The target was a DUF732 domain-containing protein from Streptosporangiales, possibly a single domain of it, and the binder was a nanobody (VHH).

Target sequence: MLGATACGSEGGTSASSARPSKSSSAQAPKREAPIETGIPPSPGARARAAYLAALQAIDPEIVHGKPDKAIDRGRNQCTSVKSRPGDRAYLLKTTNIRFTAPGHSQGFGAAKAQRILKAVRAYICPTY

Starting nanobody: QVQLQESGGGLEQPGGSLRLSCATSGVISSILAIGWYRQAPGKQRELVATFEVAGNTNYADFVEGRFTISRDNAKNTVYLQMNGLRPEDTAVYYCHAATDSGGSDEPLHYWGQGTQVTVSS

Predicted starting complex, target first:
């Protein structure tokens, strides 16, 4: 037969604390540390130039006159590199999803995605 | 397989608002990115807004803060809130999903039928 269940009294440590934070606004994270998102800071001028030159050599339509966007796409791709660095198929798929252009709404294909990913790893997030 | 159904298009005046909806069904767990593209007559299909893996959002430059993508996971629905509409926003708007096809190096892409947005002057 089951024994009686005693009701417990918990020692409530007192002190309900007021919540101090005001970070209820949802906004894109500012660039400080690449914390929960894994988005690295923008590359320095030399790495930026090398990255853009590498993309141009693969296909000029990858940048299509929007170098800052191409940098941002690379920074976003670094989050996938950080989370699954050895998963080649996943990294190629996410590269094709992120790197699009007019007339290339489905990406540039697996072969070019491999070259784009190599440039991202070399110049945007080399330590990932 | 993923199925996409758009709604919410229509005729609006400059400065007006519309909210597009995209209901998703099928193998939703395979979705790596979902969002909105548009195509005006004589132009190529172009990105408007997308959710990516890890919840990152991406907006085209022409959006200029006027559109907001959002989602309701309980309803498996993605929304595009379009404010400050301009005549150049006139286009067919397509819901798009890119999925993990497993083992393949390329994603599979799914498109809705499109919903017409017309902004008259």

The site on the target was largely helical and rich in basic side chains, taking in Lys69, Arg73, Asn76, Thr79 and much of the stretch from Arg88 to Arg98. Loop residues such as Ile39, Ser105 and Gln106 bordered it. Numbering is sequential along each chain and follows no antibody scheme.

All structures and substitution effects were inferred from computed models of the complex, and none was measured. Each mutant was built on and compared with the template, meaning the best design up to that point.

P107Y appeared, in the prediction, to compromise binding severely. Pro107 in CDR3 had packed against target Lys93, Asn96 and Ile97. The mutant could not be docked reliably, perhaps because tyrosine was too bulky for that spot or lacked proline's stiffening effect on the loop.

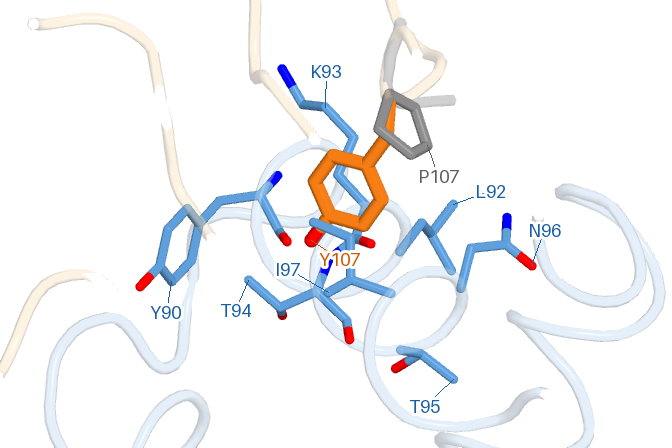
P107Y near target Lys93, Asn96 and Ile97, with the old side chain gray, the new one orange and target residues blue. In every panel, a dashed line is a polar contact in that particular model; the description keeps to bonds found in a majority of the models.

With L32D in the binder, predicted affinity fell sharply. Leu32 in CDR1 had rested on target Ile97, and the aspartate version found no convincing placement. A charge pressed against a hydrophobic side chain sheds water without compensation, which probably accounted for the loss.

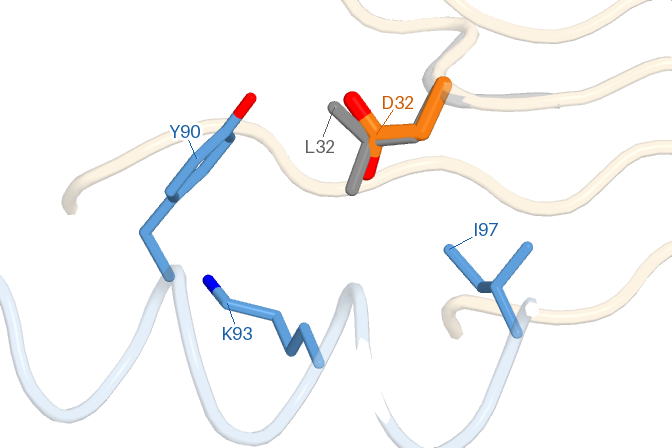
L32D beside target Tyr90, Lys93 and Ile97.

The E52T+G102Y+P107Y mutant's modelled engagement with the target faded badly, leaving its position uncertain. Glu52 in CDR2 had formed a salt bridge with target Arg98, which threonine cannot do, while Gly102 in CDR3 had only grazed target Lys93. Since P107Y was damaging by itself, little could be learned about the other two substitutions.

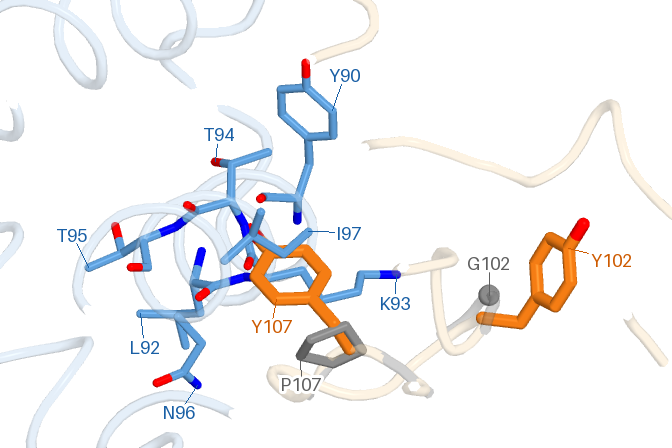
P107Y and G102Y, with target residues including Lys93, Asn96 and Ile97.

Carrying S101Y+P107R, the binder was expected to attach far less firmly. Ser101 in CDR3 had made only marginal contact with target Lys93, and no dependable complex emerged. Arginine at 107 would have given up the proline's packing and put a positive charge near that lysine, although the added tyrosine may also have contributed.

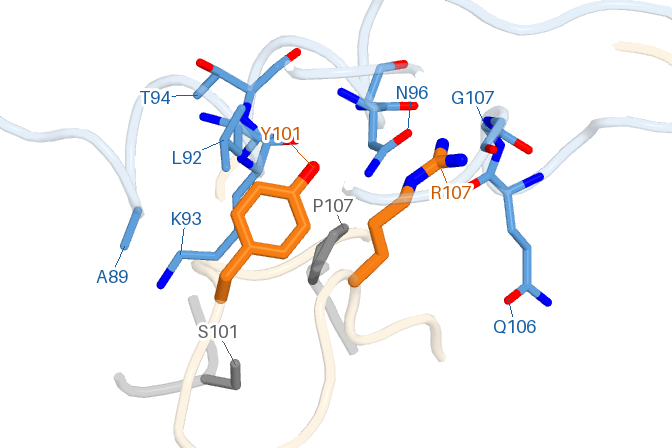
P107R and S101Y near target Lys93, Asn96, Ile97 and Gln106.

Taken alone, G102Y was predicted to bind much less tightly than the template, with no well-defined binding mode. The glycine's faint contact with target Lys93 did not explain so large an effect. CDR3 may have needed glycine's backbone freedom here, or had no room for a ring.

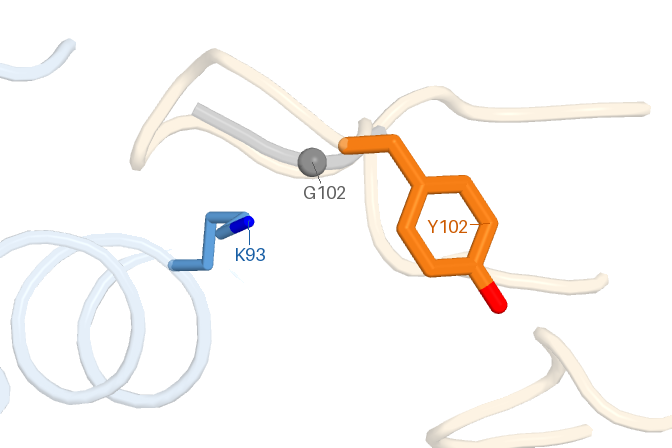
G102Y beside target Lys93.

A98Y+D100R+G103H, all in CDR3, appeared to weaken computed binding greatly. Ala98 had packed on target Ile97, Asp100 had paired with target Lys93, and Gly103 had lacked a steady partner. The mutant's placement was unresolved. Crowding by tyrosine and repulsion between arginine and the lysine were both plausible, but could not be separated.

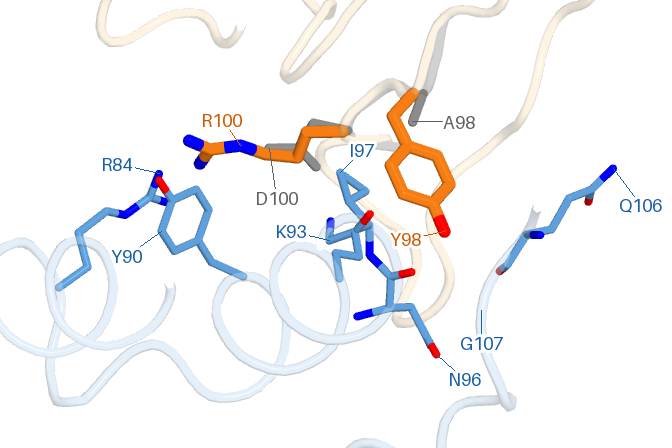
D100R and A98Y among target Arg84, Lys93, Ile97 and their neighbours.

When L32P+Y59Q went into the binder, predicted affinity dropped steeply and no trustworthy arrangement remained. Tyr59 in CDR2 had hydrogen-bonded to target Lys69 through its backbone, which glutamine could in principle also do. Proline at 32 was perhaps the likelier cause, since it removed the leucine lying on target Ile97 and could have distorted CDR1.

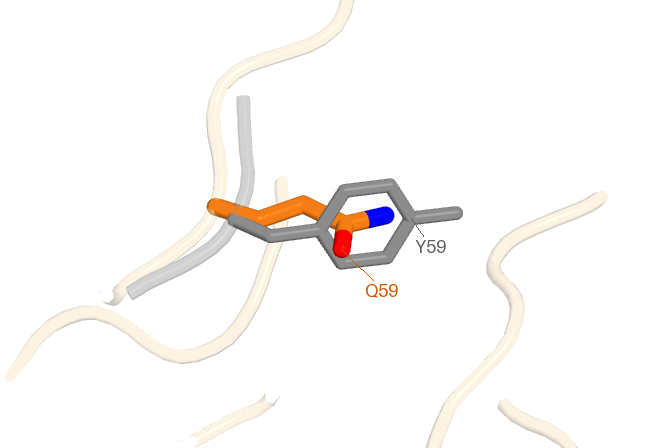
Y59Q, with no target residue close enough to be drawn.

For N56D+Y59S+S104G, modelled engagement was far weaker, and the binder took up no clear position. Asn56 in CDR2 had brushed target Ile39, Asn76, Thr79 and Arg98. Tyr59 and CDR3's Ser104 had made backbone hydrogen bonds to target Lys69 and Lys93, respectively. These contacts gave no obvious explanation, though smaller residues might have loosened the backbone that presented those bonds.

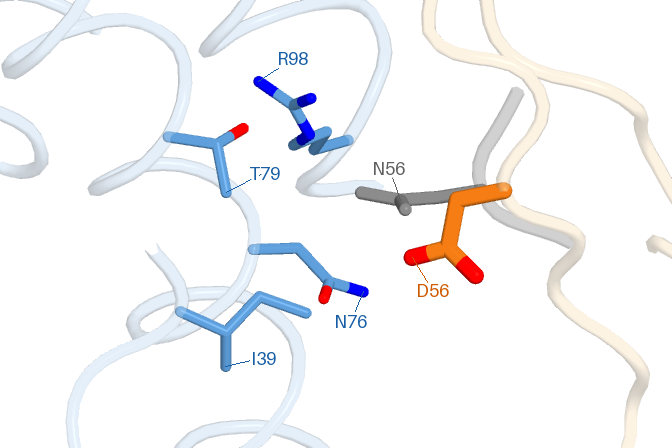
N56D near target Ile39, Asn76, Thr79 and Arg98.

With E52H+A98K+D105S, the binder was expected to hold on much less firmly, and it could not be placed with confidence. The mutant lost the acids that had paired with target Arg98 (Glu52) and Arg88 (Asp105, in CDR3), and put lysine where Ala98 had met target Ile97. Each change plausibly suited this basic, partly hydrophobic surface poorly.

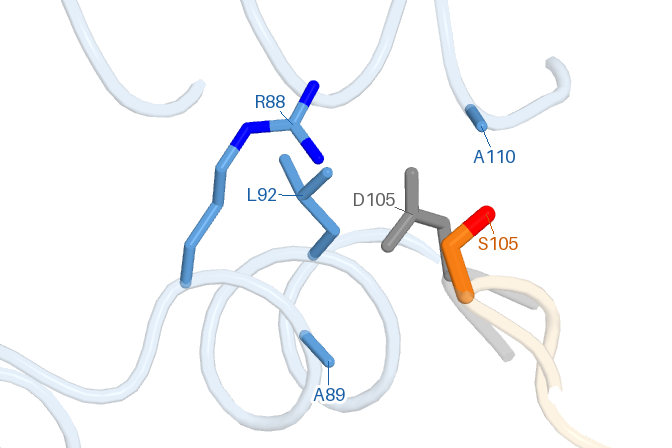
D105S near target Arg88, Ala89, Leu92 and Ala110.

The E106K+H109N mutant was predicted to bind far less tightly than the template. In CDR3, Glu106 had packed on target Gly109 and Ala110 and hydrogen-bonded to the Ala110 backbone, while His109 had leaned on target Gln106. No reliable complex was obtained. Lysine cannot accept a hydrogen bond as a carboxylate does, and asparagine offers less packing surface than histidine, so either could have mattered.

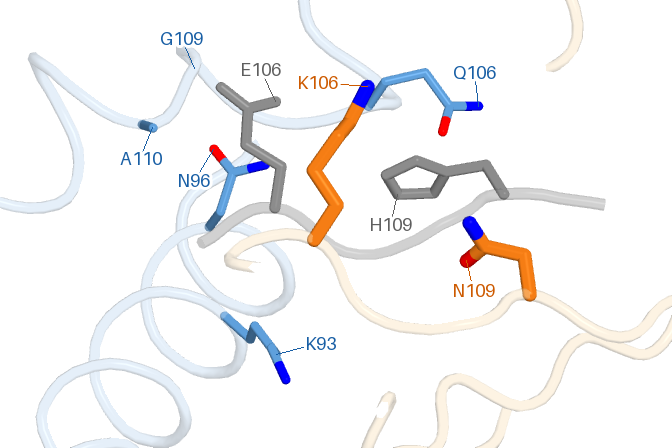
E106K and H109N with target Asn96, Gln106, Gly109 and Ala110.

E52D appeared to boost predicted binding. Aspartate kept both the packing and the salt bridge that glutamate had made with target Arg98, and binder Glu106 gained a hydrogen bond to target Asn96. The shorter acid may have held the same charge pair with less flexibility, or let the binder settle differently. This mutant became the template.

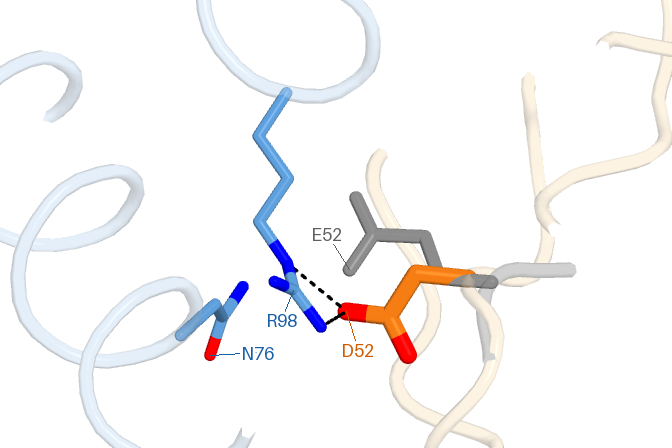
E52D beside target Asn76 and Arg98.

Once A54D+D100E was added, computed affinity rose. Ala54 in CDR2 had scarcely reached target Thr79 and Arg98, whereas Asp54 formed a salt bridge with Arg98. At position 100, the longer glutamate traded target Lys93 for a salt bridge with target Arg84. Both suited a basic surface, though their shares of the gain were unknown, and both were carried forward.

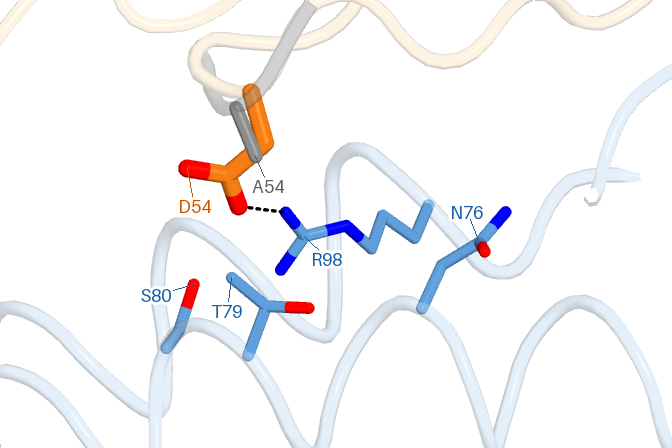
A54D near target Asn76, Thr79, Ser80 and Arg98.

The D54L+D105S mutant's predicted engagement weakened drastically, with no credible docking. It gave up the salt bridges from Asp54 to target Arg98 and from Asp105 to target Arg88, and Asp105 had also packed on target Leu92. Earlier templates had managed with alanine at 54, which cast suspicion on D105S, but leucine's bulk could not be excluded.

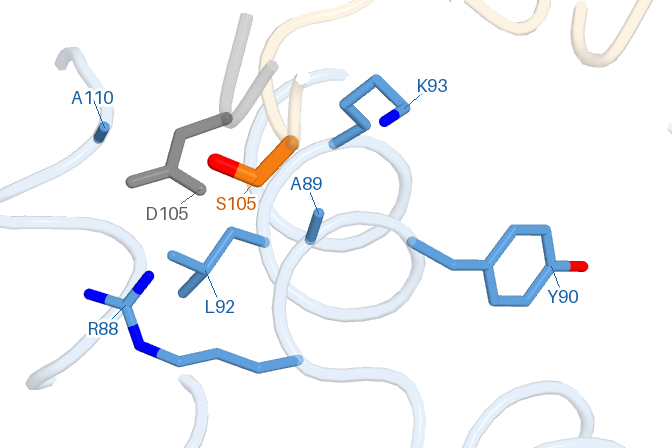
D105S with target Arg88, Leu92 and nearby residues.

Carrying N56F+E100S+G103L, the binder was expected to attach more firmly. In this template Asn56 had packed on and hydrogen-bonded to target Asn76. Phenylalanine gave up the bond but spread across target Ile39, Asn76 and Thr79. Ser100 lost the bridge to target Arg84 and only skimmed target Lys93, while Leu103 had no steady contact where glycine had grazed target Ala89.

Elsewhere, binder Ala33 took over from Leu32 and Ala98 in packing on target Ile97, and Glu106 regained contact with target Gly109. The ring's broader packing was the most evident source of the gain, though it was not tested alone. All three substitutions entered the template.

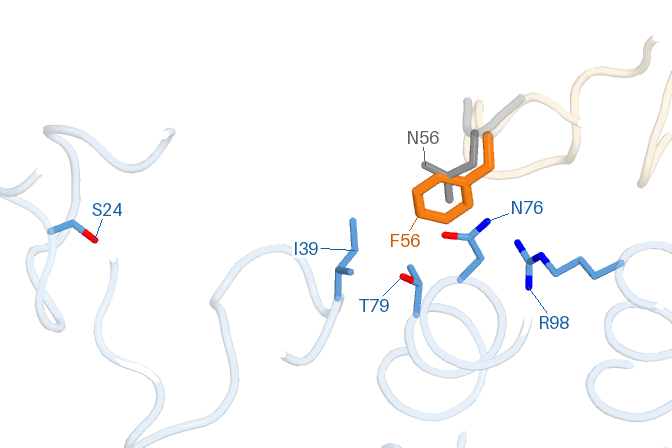
N56F with target Ile39, Asn76, Thr79 and Arg98.

L32F+N58K+S104T was predicted to bind much less tightly than the template, and its placement was uncertain. Leu32 had by then nestled against target Tyr90, Lys93 and Thr94. Asn58 in CDR2 had hydrogen-bonded to target Arg73 and Thr100, and the Ser104 backbone to target Lys93. Phenylalanine may have been too large, lysine repelled by Arg73, or threonine's branching awkward for the loop.

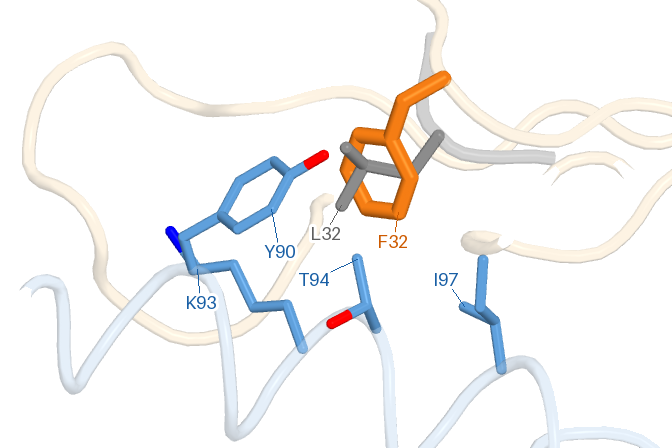
L32F near target Tyr90, Lys93, Thr94 and Ile97.

The best design overall was the starting nanobody with E52D+A54D+N56F+D100S+G103L. Its interface was modelled with confidence, and its predicted binding was far better than that of the start.

Final nanobody: QVQLQESGGGLEQPGGSLRLSCATSGVISSILAIGWYRQAPGKQRELVATFDVDGFTNYADFVEGRFTISRDNAKNTVYLQMNGLRPEDTAVYYCHAATSSGLSDEPLHYWGQGTQVTVSS

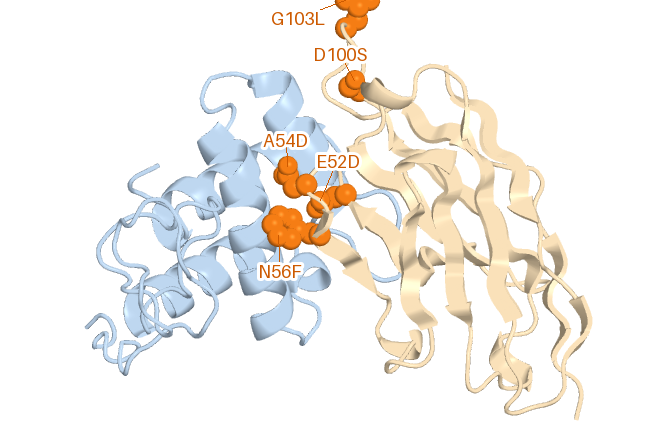
The final complex, with the target pale blue, the binder pale orange and side chains that differ from the start as orange spheres.

The predictions favored a binder that met this target's basic residues with acids: Asp52 and Asp54 at target Arg98, Asp105 at target Arg88, and framework Asp61 at target Lys66 and Lys69. An acid at binder position 100 was dispensable, at least alongside Phe56 and Leu103. Nonpolar packing came from Phe56 over target Ile39, Asn76 and Thr79, from Leu32 against target Tyr90, Lys93 and Thr94, and from compact Ala33 and Pro107 on target Ile97. The binder's Asn58, Glu106, His109 and framework Tyr37 supplied hydrogen bonds, as did the backbone at 59, 101 and 104.

The clearest things to avoid, each modelled alone, were aspartate at binder position 32 and tyrosine at 102 or 107. The predictions also disfavored every mutant that added lysine or arginine, or removed the acid at 52 or 105, although those changes only ever came in combinations.